The starting design is a 90-residue minibinder that lays its fourth helix along a (2Fe-2S)-binding protein from Candidatus Marinimicrobia, with its first helix and the following loop completing most of the interface. All structures and outcomes here are computed rather than measured, reflecting a model's assessment of binding.

The target, possibly one domain of the full protein: MSKYNITLELNGVKHSNSVDTKKLLLNYIREDLHLTGTKESCGEGECGSCTVIMDGKAVNSCLILAVEADKSKITTIEGLEIEGNLDSIQQGFIDEHGVQCGFCIPGFIMTARAAFDSDPDLKRSDIPGVVAGNLCRCTGYVKIFKSIDKALRLERKR

The starting binder: QDELEKFIEFLRKQRFSYNGIYNEKEFEKLKESFKKLMDMLDEEHQKEFEEEAKKIDEKYEEFSEEEKILFYKFYKRKIRILKLVYLELL

Computed backbone of the complex, before any changes:
């Protein structure tokens, strides 16, 4: 098994590791960096539970090799809370009782965060399309949409 | 070893990062990435790839929007498989 040295920035922190060239980014984050907030559900890119932000884009970490992330900047769900302050999208899920079901909600949050950051003209009517690639079996989509909608309204007040 | 580094640099340069948000622009990038990866395997498969890509494009226009999203997700999996196959051959 071939090893390759990677260096990346994750949640503002530099990491350097020797990794198996076939290791998935999802497994690197969970196993090597011990950050288990990024979830594996389907393992095949169907559900979006593994979503992280890499270089400003929402990506399925189960479809990306860790070596592909060399020299990149990654944000996971753990990186959204800064000095005890929750991300507005995380807060929206709490306020609308979209309380984390364990597997799907982190992926929805990360997908929405990427969209909020990349599209200053994002409209509330766009929300279902933004998260169309995410599946959830635990929480009803109505609550998920309401949570993201509330967060967007608050961030876009100006 | 040099071949491994070249392949990894190719992956990073081509930005085979799969956007979790489907749209037609991202799907076109995905198709281009797939073609580039297939071209790296050998010249004999280039003709087969071109014919297969044409067949996919023709069928894609017949898909509903839901089918297009499913096919986009399926195609991302195929690219991951090709990357792993190439690494195995190195």
């Amino acid at each position: 098994m071939s090893k390759y040295n990677i260096t990346l920035e994750l949640n503002g922190v530099k990491h350097s590791n020797s990794v198996d060239t076939k290791k998935l980014l999802l497994n690197y984050i969970r196993e090597d960096l011990h950050l288990t907030g990024t979830k594996e559900s389907c393992g095949e890119g169907e559900c979006g539970s593994c979503t992280v932000i890499m270089d400003g884009k929402a990506v399925n970490s189960c479809l990306i090799l860790a070596v592909e992330a060399d020299k990149s900047k990654i944000t996971t769900i753990e990186g959204l809370e800064i000095e005890g302050n929750l991300d507005s999208i995380q807060q929206g899920f709490i306020d609308e009782h979209g309380v984390q079901c364990g597997f799907c909600i982190p992926g929805f949050i990360m997908t929405a965060r990427a969209a909020f950051d990349s599209d200053p003209d994002l409209k509330r009517s766009d929300i279902p399309g933004v998260v169309a690639g995410n599946l959830c079996r635990c929480t009803g989509y109505v609550k998920i949409f309401k949570s993201i909608d509330k967060a967007l309204r608050l961030e876009r007040k100006r | 070893q040099d071949e491994l580094e070249k392949f990894i640099e190719f992956l990073r340069k081509q930005r085979f990062s799969y956007n979790g948000i489907y749209n037609e622009k991202e799907f076109e990038k995905l198709k281009e990435s797939f073609k580039k990866l297939m071209d790296m395997l050998d010249e004999e498969h280039q003709k087969e790839f071109e014919e297969e890509a044409k067949k996919i494009d023709e069928k894609y226009e017949e898909f509903s929007e839901e089918e297009k999203i499913l096919f986009y997700k399926f195609y991302k999996r195929k690219i991951r498989i090709l990357k792993l196959v190439y690494l195995e051959l190195l």

On the binder's fourth helix, Lys73, Lys76, Arg77, Arg80 and Lys83 meet acidic side chains, backbone and other polar groups of the target, while Leu84, Leu87 and Glu88 gather around target Lys22. The first helix supplies nonpolar contacts through Leu4, Ile8 and Leu11, and the binder's loop reaches the target through Tyr18, Gly20 and Ile21. Each variant is built on, and compared with, the best design so far, called the incumbent.

What happens when G20N, in that loop, is combined with E28Q in the second helix? The pair is expected to enhance affinity, and this variant becomes the incumbent. Gly20 offers only a backbone hydrogen bond to target Ala58. Asn20 keeps it, rests against target Ala58 and Asn60, and hydrogen-bonds to the target's Asn60, Thr111 and Asn134; binder Ile21 also reaches target Ala115. Position 28 has no lasting contact either way, so the Asn20 amide is the likelier cause, although neither mutation is tested alone.

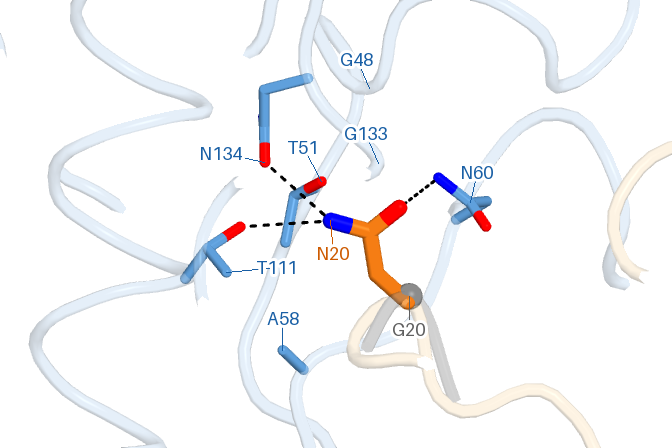
G20N among target Ala58, Asn60, Thr111 and Asn134, with the old residue gray, the new side chain orange and target residues blue. The close-ups each come from a single predicted structure, whose polar contacts are dashed; some don't hold up in repeat predictions, and the text doesn't count them.

How does the binder fare with R15I in the loop and R77N in the fourth helix? Predicted affinity is about the same, so the incumbent stays. Ile15 still touches target Met54 but lacks the arginine's salt bridge to target Asp55 and its hydrogen bonds to the target backbone. Asn77 gives up a salt bridge to target Glu46. Gains elsewhere, including a backbone hydrogen bond between binder Tyr18 and target Asn60, may offset these losses.

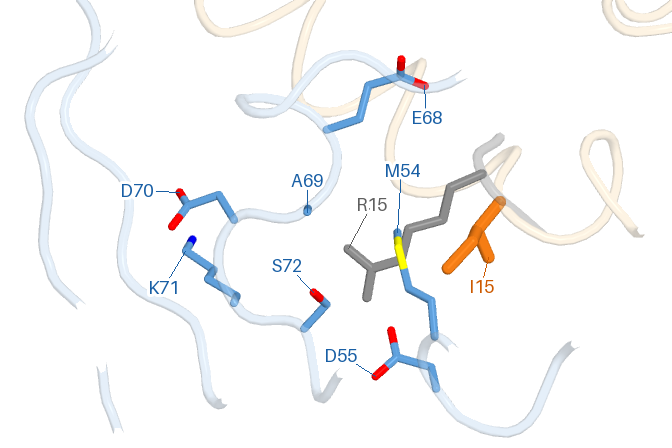
R15I beside target Met54, Asp55, Glu68 and Asp70.

What if N20D in the loop and K25E in the second helix introduce two acids? The predicted effect is negative. Asp20 hydrogen-bonds to target Thr51 and Asn60 but loses target Thr111 and Asn134, and the backbone bond to target Ala58 passes to binder Asn19. Unlike an amide, a carboxylate cannot donate hydrogen bonds, which plausibly matters here. Position 25 makes no regular contact, though its charge reversal could contribute.

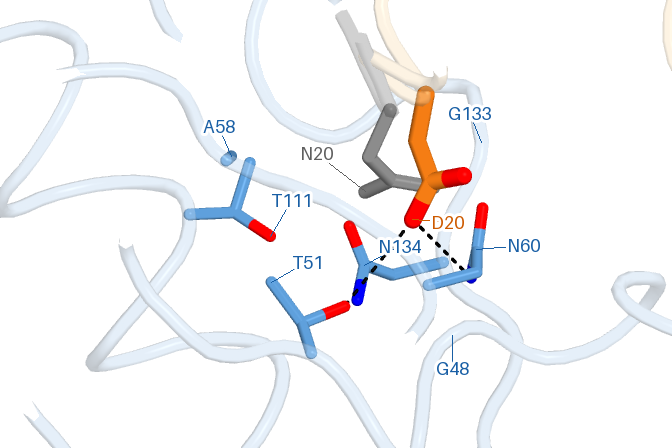
N20D with target Thr51, Ala58, Asn60, Thr111 and Asn134.

What comes of shortening an acid in the fourth helix with E88D? The predicted effect is neutral. Aspartate forms the same salt bridge to target Lys22 as glutamate, suggesting that the flexible lysine accommodates either length.

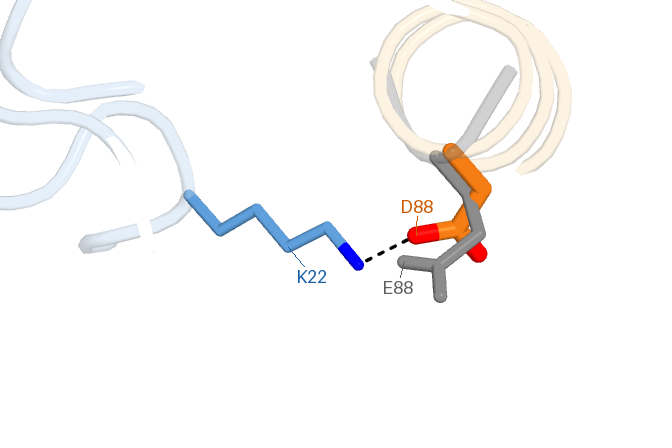
E88D next to target Lys22.

How do I69A and K73R, both in the fourth helix, affect the complex? Together they are predicted to destabilize it. Ile69 only grazes target Ala132, and alanine loses even that. Lys73 hydrogen-bonds to the backbone of target Glu46 and lies against target Gly133, whereas Arg73 merely touches Glu46. The broader guanidinium group may fit poorly despite its identical charge, but the two mutations cannot be separated.

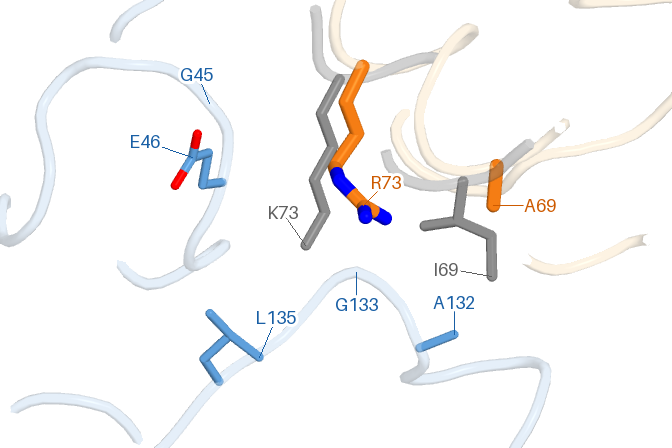
K73R and I69A near target Glu46, Ala132 and Gly133.

What does removing an aromatic ring from the loop with F16L do? Affinity is expected to stay much as it is. Phe16 leans on target Asp55 and Lys57 and hydrogen-bonds to the latter through its backbone, while Leu16 just brushes target Glu68. The phenylalanine's contacts therefore appear dispensable.

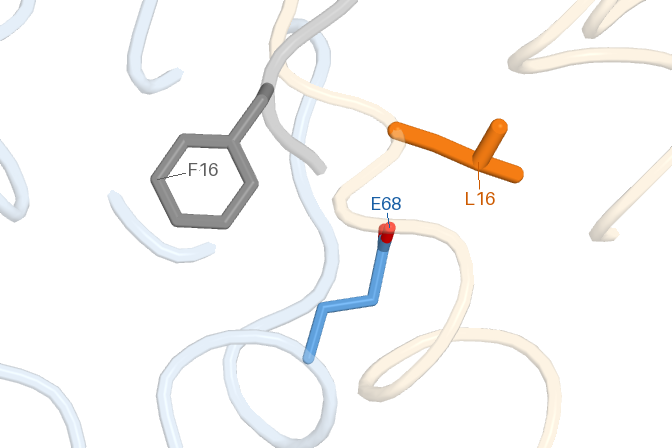
F16L near target Glu68, with the old binder laid onto the new pose.

And L87E, near the end of the fourth helix? This mutation is expected to reduce affinity sharply. Leu87 sits against target Thr21 and Lys22. Glu87 keeps both contacts and even adds a hydrogen bond to Thr21, so the contacts alone do not explain the drop. A reasonable inference is that this spot favors nonpolar cover for the threonine methyl and the lysine's carbon chain, and that a carboxylate pays heavily for shedding water there.

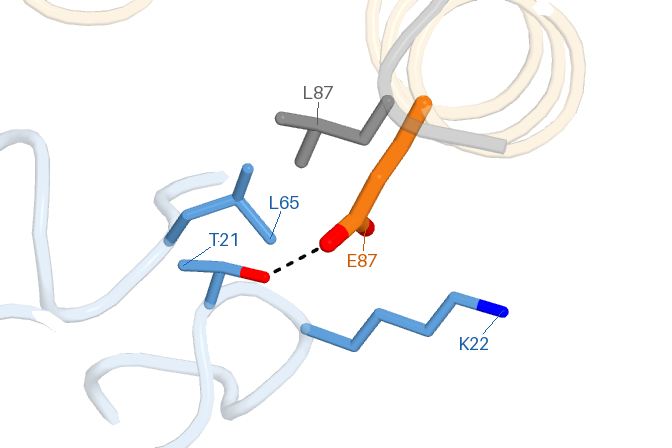
L87E beside target Thr21, Lys22 and Leu65.

Where does E26D, in the second helix, leave the design? It is predicted neither to stabilize nor to destabilize the complex appreciably. The shorter acid loses the salt bridge to target Lys57, but binder Lys29 also ceases to sit near that same positive charge. A lost attraction and a relieved repulsion may roughly cancel.

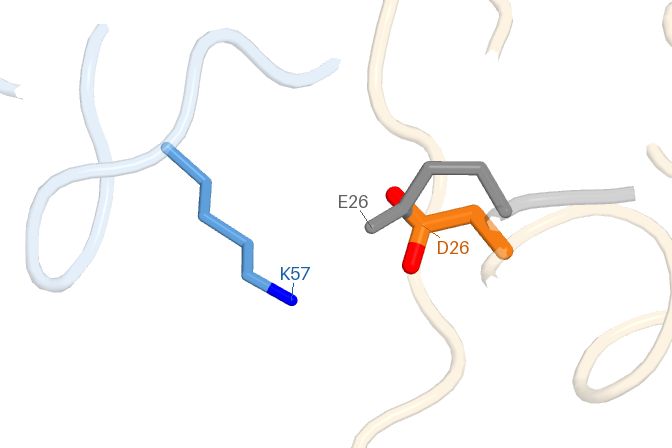
E26D and target Lys57.

What follows from placing an acid in the loop with I21E? Affinity is expected to fall. Ile21 nestles against target Thr111, Ala115 and Val130, and glutamate retains only Val130. This largely nonpolar patch probably suits a branched hydrocarbon better than a charge with no partner.

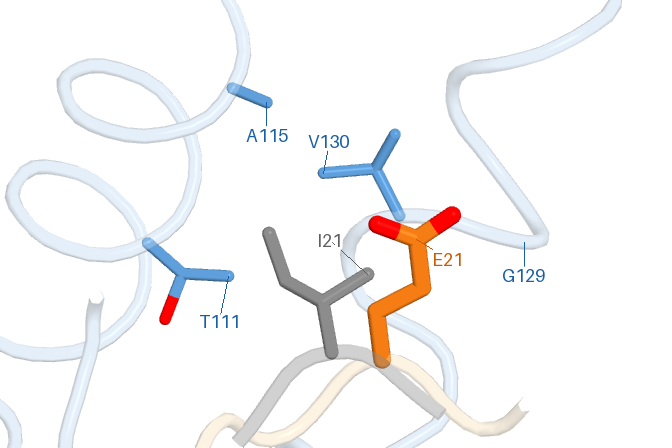
I21E facing target Thr111, Ala115 and Val130.

What is the result of R12E in the first helix together with R15Q in the loop? Predicted affinity hardly moves. Arg12 touches target Glu68 and Lys71 and hydrogen-bonds to the backbone of target Asp70. Glu12 loses these contacts and trades one like-charged neighbor, Lys71, for another, Asp70, while Gln15 disengages. Binder Tyr18 again gains a backbone bond to target Asn60, so either that compensates or the two arginines contribute little.

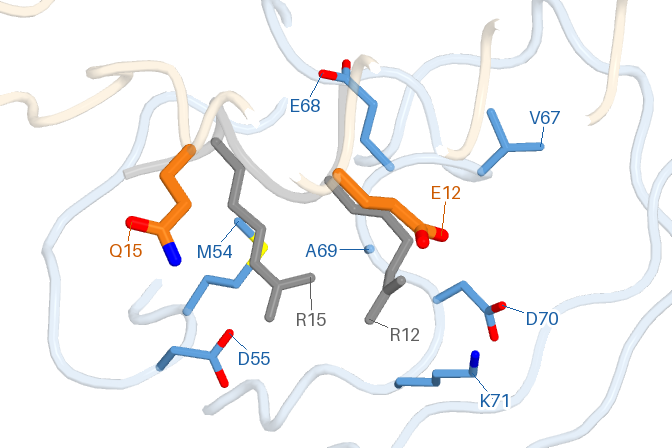
R12E and R15Q with target Met54, Asp55, Glu68, Asp70 and Lys71.

How does the first helix respond to I8V? The mutation is essentially neutral in the prediction. Valine reaches target Tyr4 and Val67 just as isoleucine does, so the extra carbon seems unnecessary.

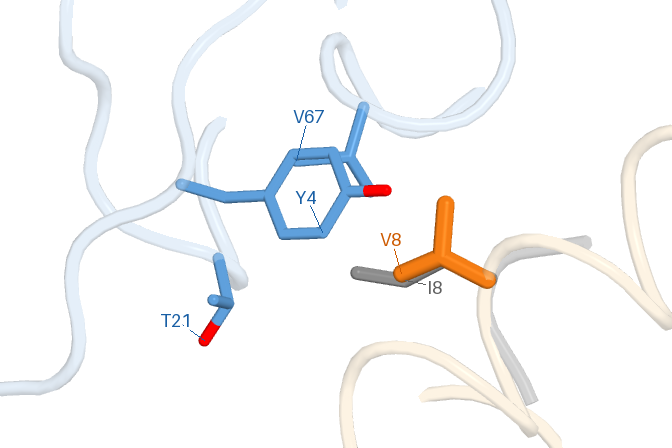
I8V against target Tyr4, Thr21 and Val67.

What about a small polar residue in the fourth helix, as in L87S? The predicted effect is negative. Serine scarcely reaches target Thr21 and Lys22, which leucine covers, and binder Arg12 and Arg15 lose some contacts too. Read alongside L87E, this suggests that losing nonpolar bulk is costly here and that adding a negative charge costs more.

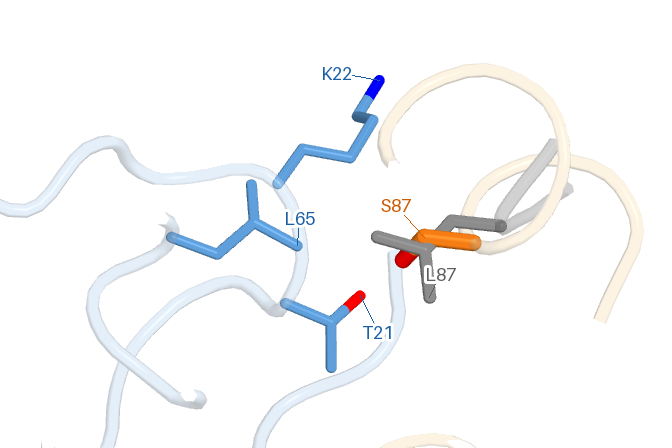
L87S near target Thr21, Lys22 and Leu65.

What does F16I do in the loop? It is predicted to stabilize the complex, and it joins G20N and E28Q in a new incumbent. Ile16 gives up the phenylalanine's contacts with target Asp55 and Lys57 and only skims target Glu68, while binder Arg15 lets go of the target. Binder Tyr18, however, gains a backbone hydrogen bond to target Asn60 and contact with target Leu63, and binder Lys83 meets target Leu65. Leucine at position 16 brings no such gains, so isoleucine's branching close to the backbone may help by reshaping the loop.

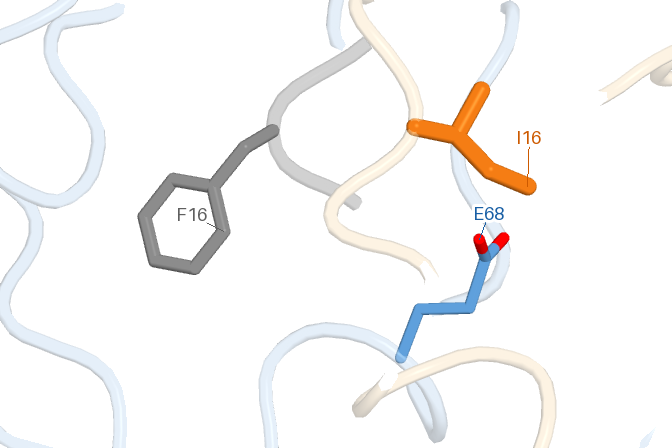
F16I near target Glu68, with the old binder superimposed on the new pose.

On this incumbent, what is the effect of the loop mutation R15L? It is expected to reduce affinity. Neither arginine nor leucine holds a steady contact here, so direct interactions do not explain the result. The salt bridge from binder Glu26 to target Lys57 disappears and binder Glu88 sits less snugly against target Lys22, hinting at an indirect effect.

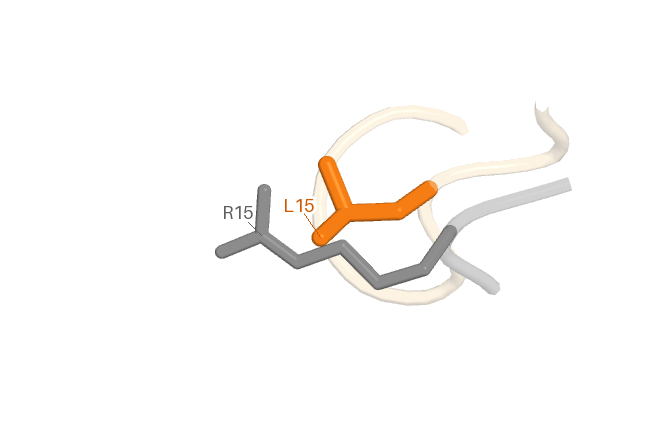
R15L, with no target residue close enough to be drawn.

And if R15L is paired with a second loop mutation, Y18I? This variant is predicted to destabilize the complex relative to the incumbent. Leu15 now touches target Met54, but Ile18 keeps only target Leu63 and Ile64. Tyr18 also contacts target Val59, hydrogen-bonds to target Glu68 and pairs its backbone with target Asn60. Losing that mix of ring surface and polar bonds probably hurts, although R15L is unfavorable by itself and the share due to Y18I is unknown.

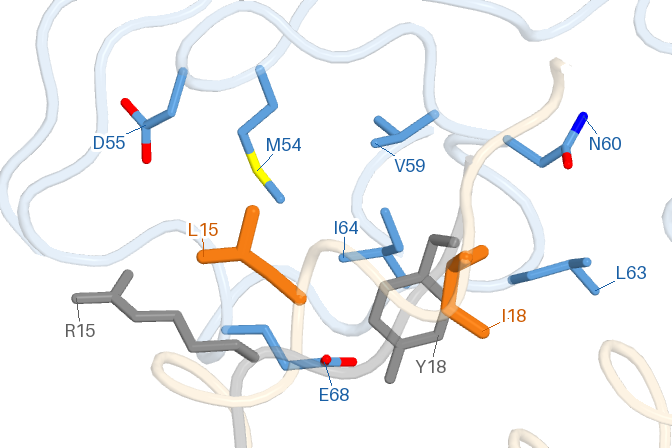
Y18I and R15L among target Met54, Val59, Asn60, Leu63, Ile64 and Glu68.

How do N20S in the loop and R80Y in the fourth helix perform together? Their predicted effect is negative. Ser20 stays bonded to target Ala58 but lacks the asparagine's hydrogen bonds to target Asn60, Thr111 and Asn134. Tyr80 lies against target Leu24 and Leu63 without replacing the arginine's bonds to the backbone of target Gly43 and Cys62. Both positions lose side chains able to bridge several polar groups, and either loss could be responsible.

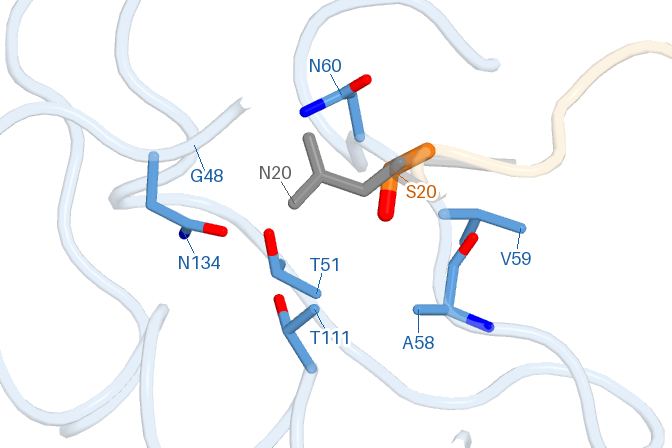
N20S with target Ala58, Val59, Asn60, Thr111 and Asn134.

What happens when L4N makes the start of the first helix more polar? Reduced affinity is expected. Leu4 rests on target Thr21, whereas Asn4 hydrogen-bonds to target Ser2 instead, and binder Arg12 shifts from target Glu68 toward target Tyr4. A hydrogen bond that competes with water may be poor compensation for the nonpolar contact.

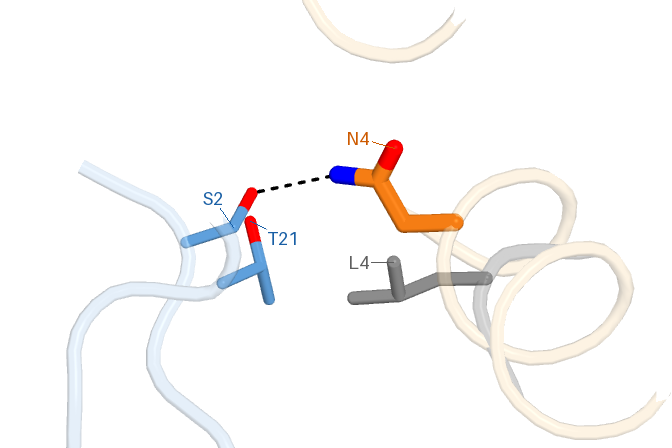
L4N beside target Ser2 and Thr21.

What does a positive charge in the loop, introduced by I16K, bring? The mutation is predicted to destabilize the complex. In place of isoleucine's light touch on target Glu68, Lys16 makes a backbone hydrogen bond to target Lys57, as phenylalanine does. Binder Tyr18 loses its backbone bond to target Asn60 and its contact with target Leu63. This reversal supports the inference that position 16 matters through how it seats the loop.

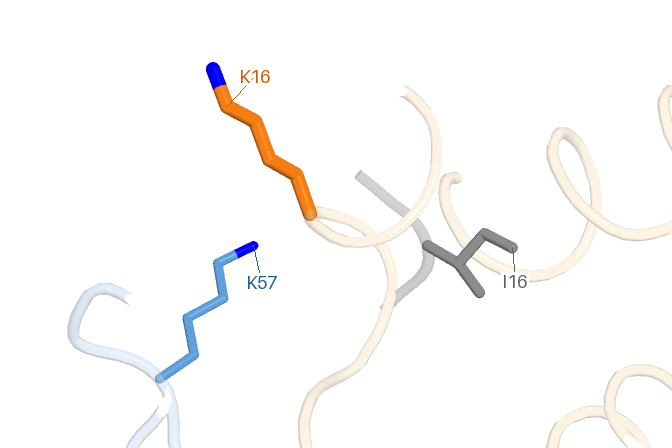
I16K near target Lys57, with the old binder overlaid on the new pose.

The best design overall carries F16I, G20N and E28Q. Its predicted binding is far better than that of the starting design, and its interface is modelled with confidence.

Its sequence: QDELEKFIEFLRKQRISYNNIYNEKEFQKLKESFKKLMDMLDEEHQKEFEEEAKKIDEKYEEFSEEEKILFYKFYKRKIRILKLVYLELL

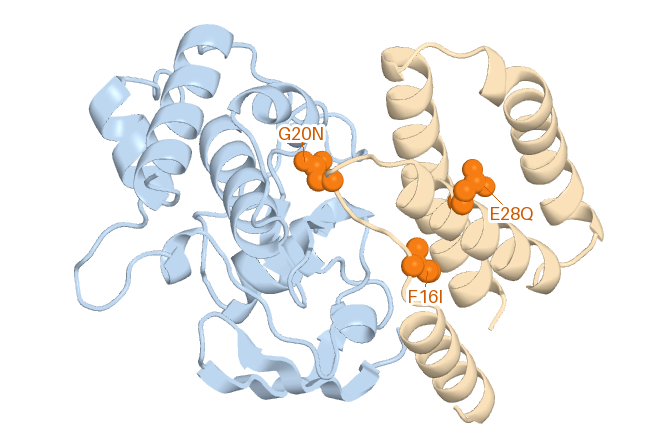
The whole final complex, with the target pale blue, the binder pale orange and the side chains from F16I, G20N and E28Q as orange spheres.

Against this target, the predictions favor a binder loop seated along the target strand from Ala58 to Asn60. That loop does best with an amide at position 20 to donate and accept hydrogen bonds, a nonpolar side chain at 21 for target Thr111, Ala115 and Val130, and isoleucine at 16, apparently to position binder Tyr18. They also favor leucine at binder positions 4 and 87, around target Thr21 and Lys22. Binder Lys73 and Arg80, which donate hydrogen bonds to the target backbone, look worth keeping, as does Tyr18, though each is changed only alongside another mutation.

There is room for a shorter side chain of the same kind at binder positions 8, 26 and 88. What the predictions disfavor is an acid at 21, probably one at 20, asparagine at 4, serine at 87, lysine at 16, leucine at 15 alongside Ile16 and, most strongly, glutamate in place of the binder's Leu87.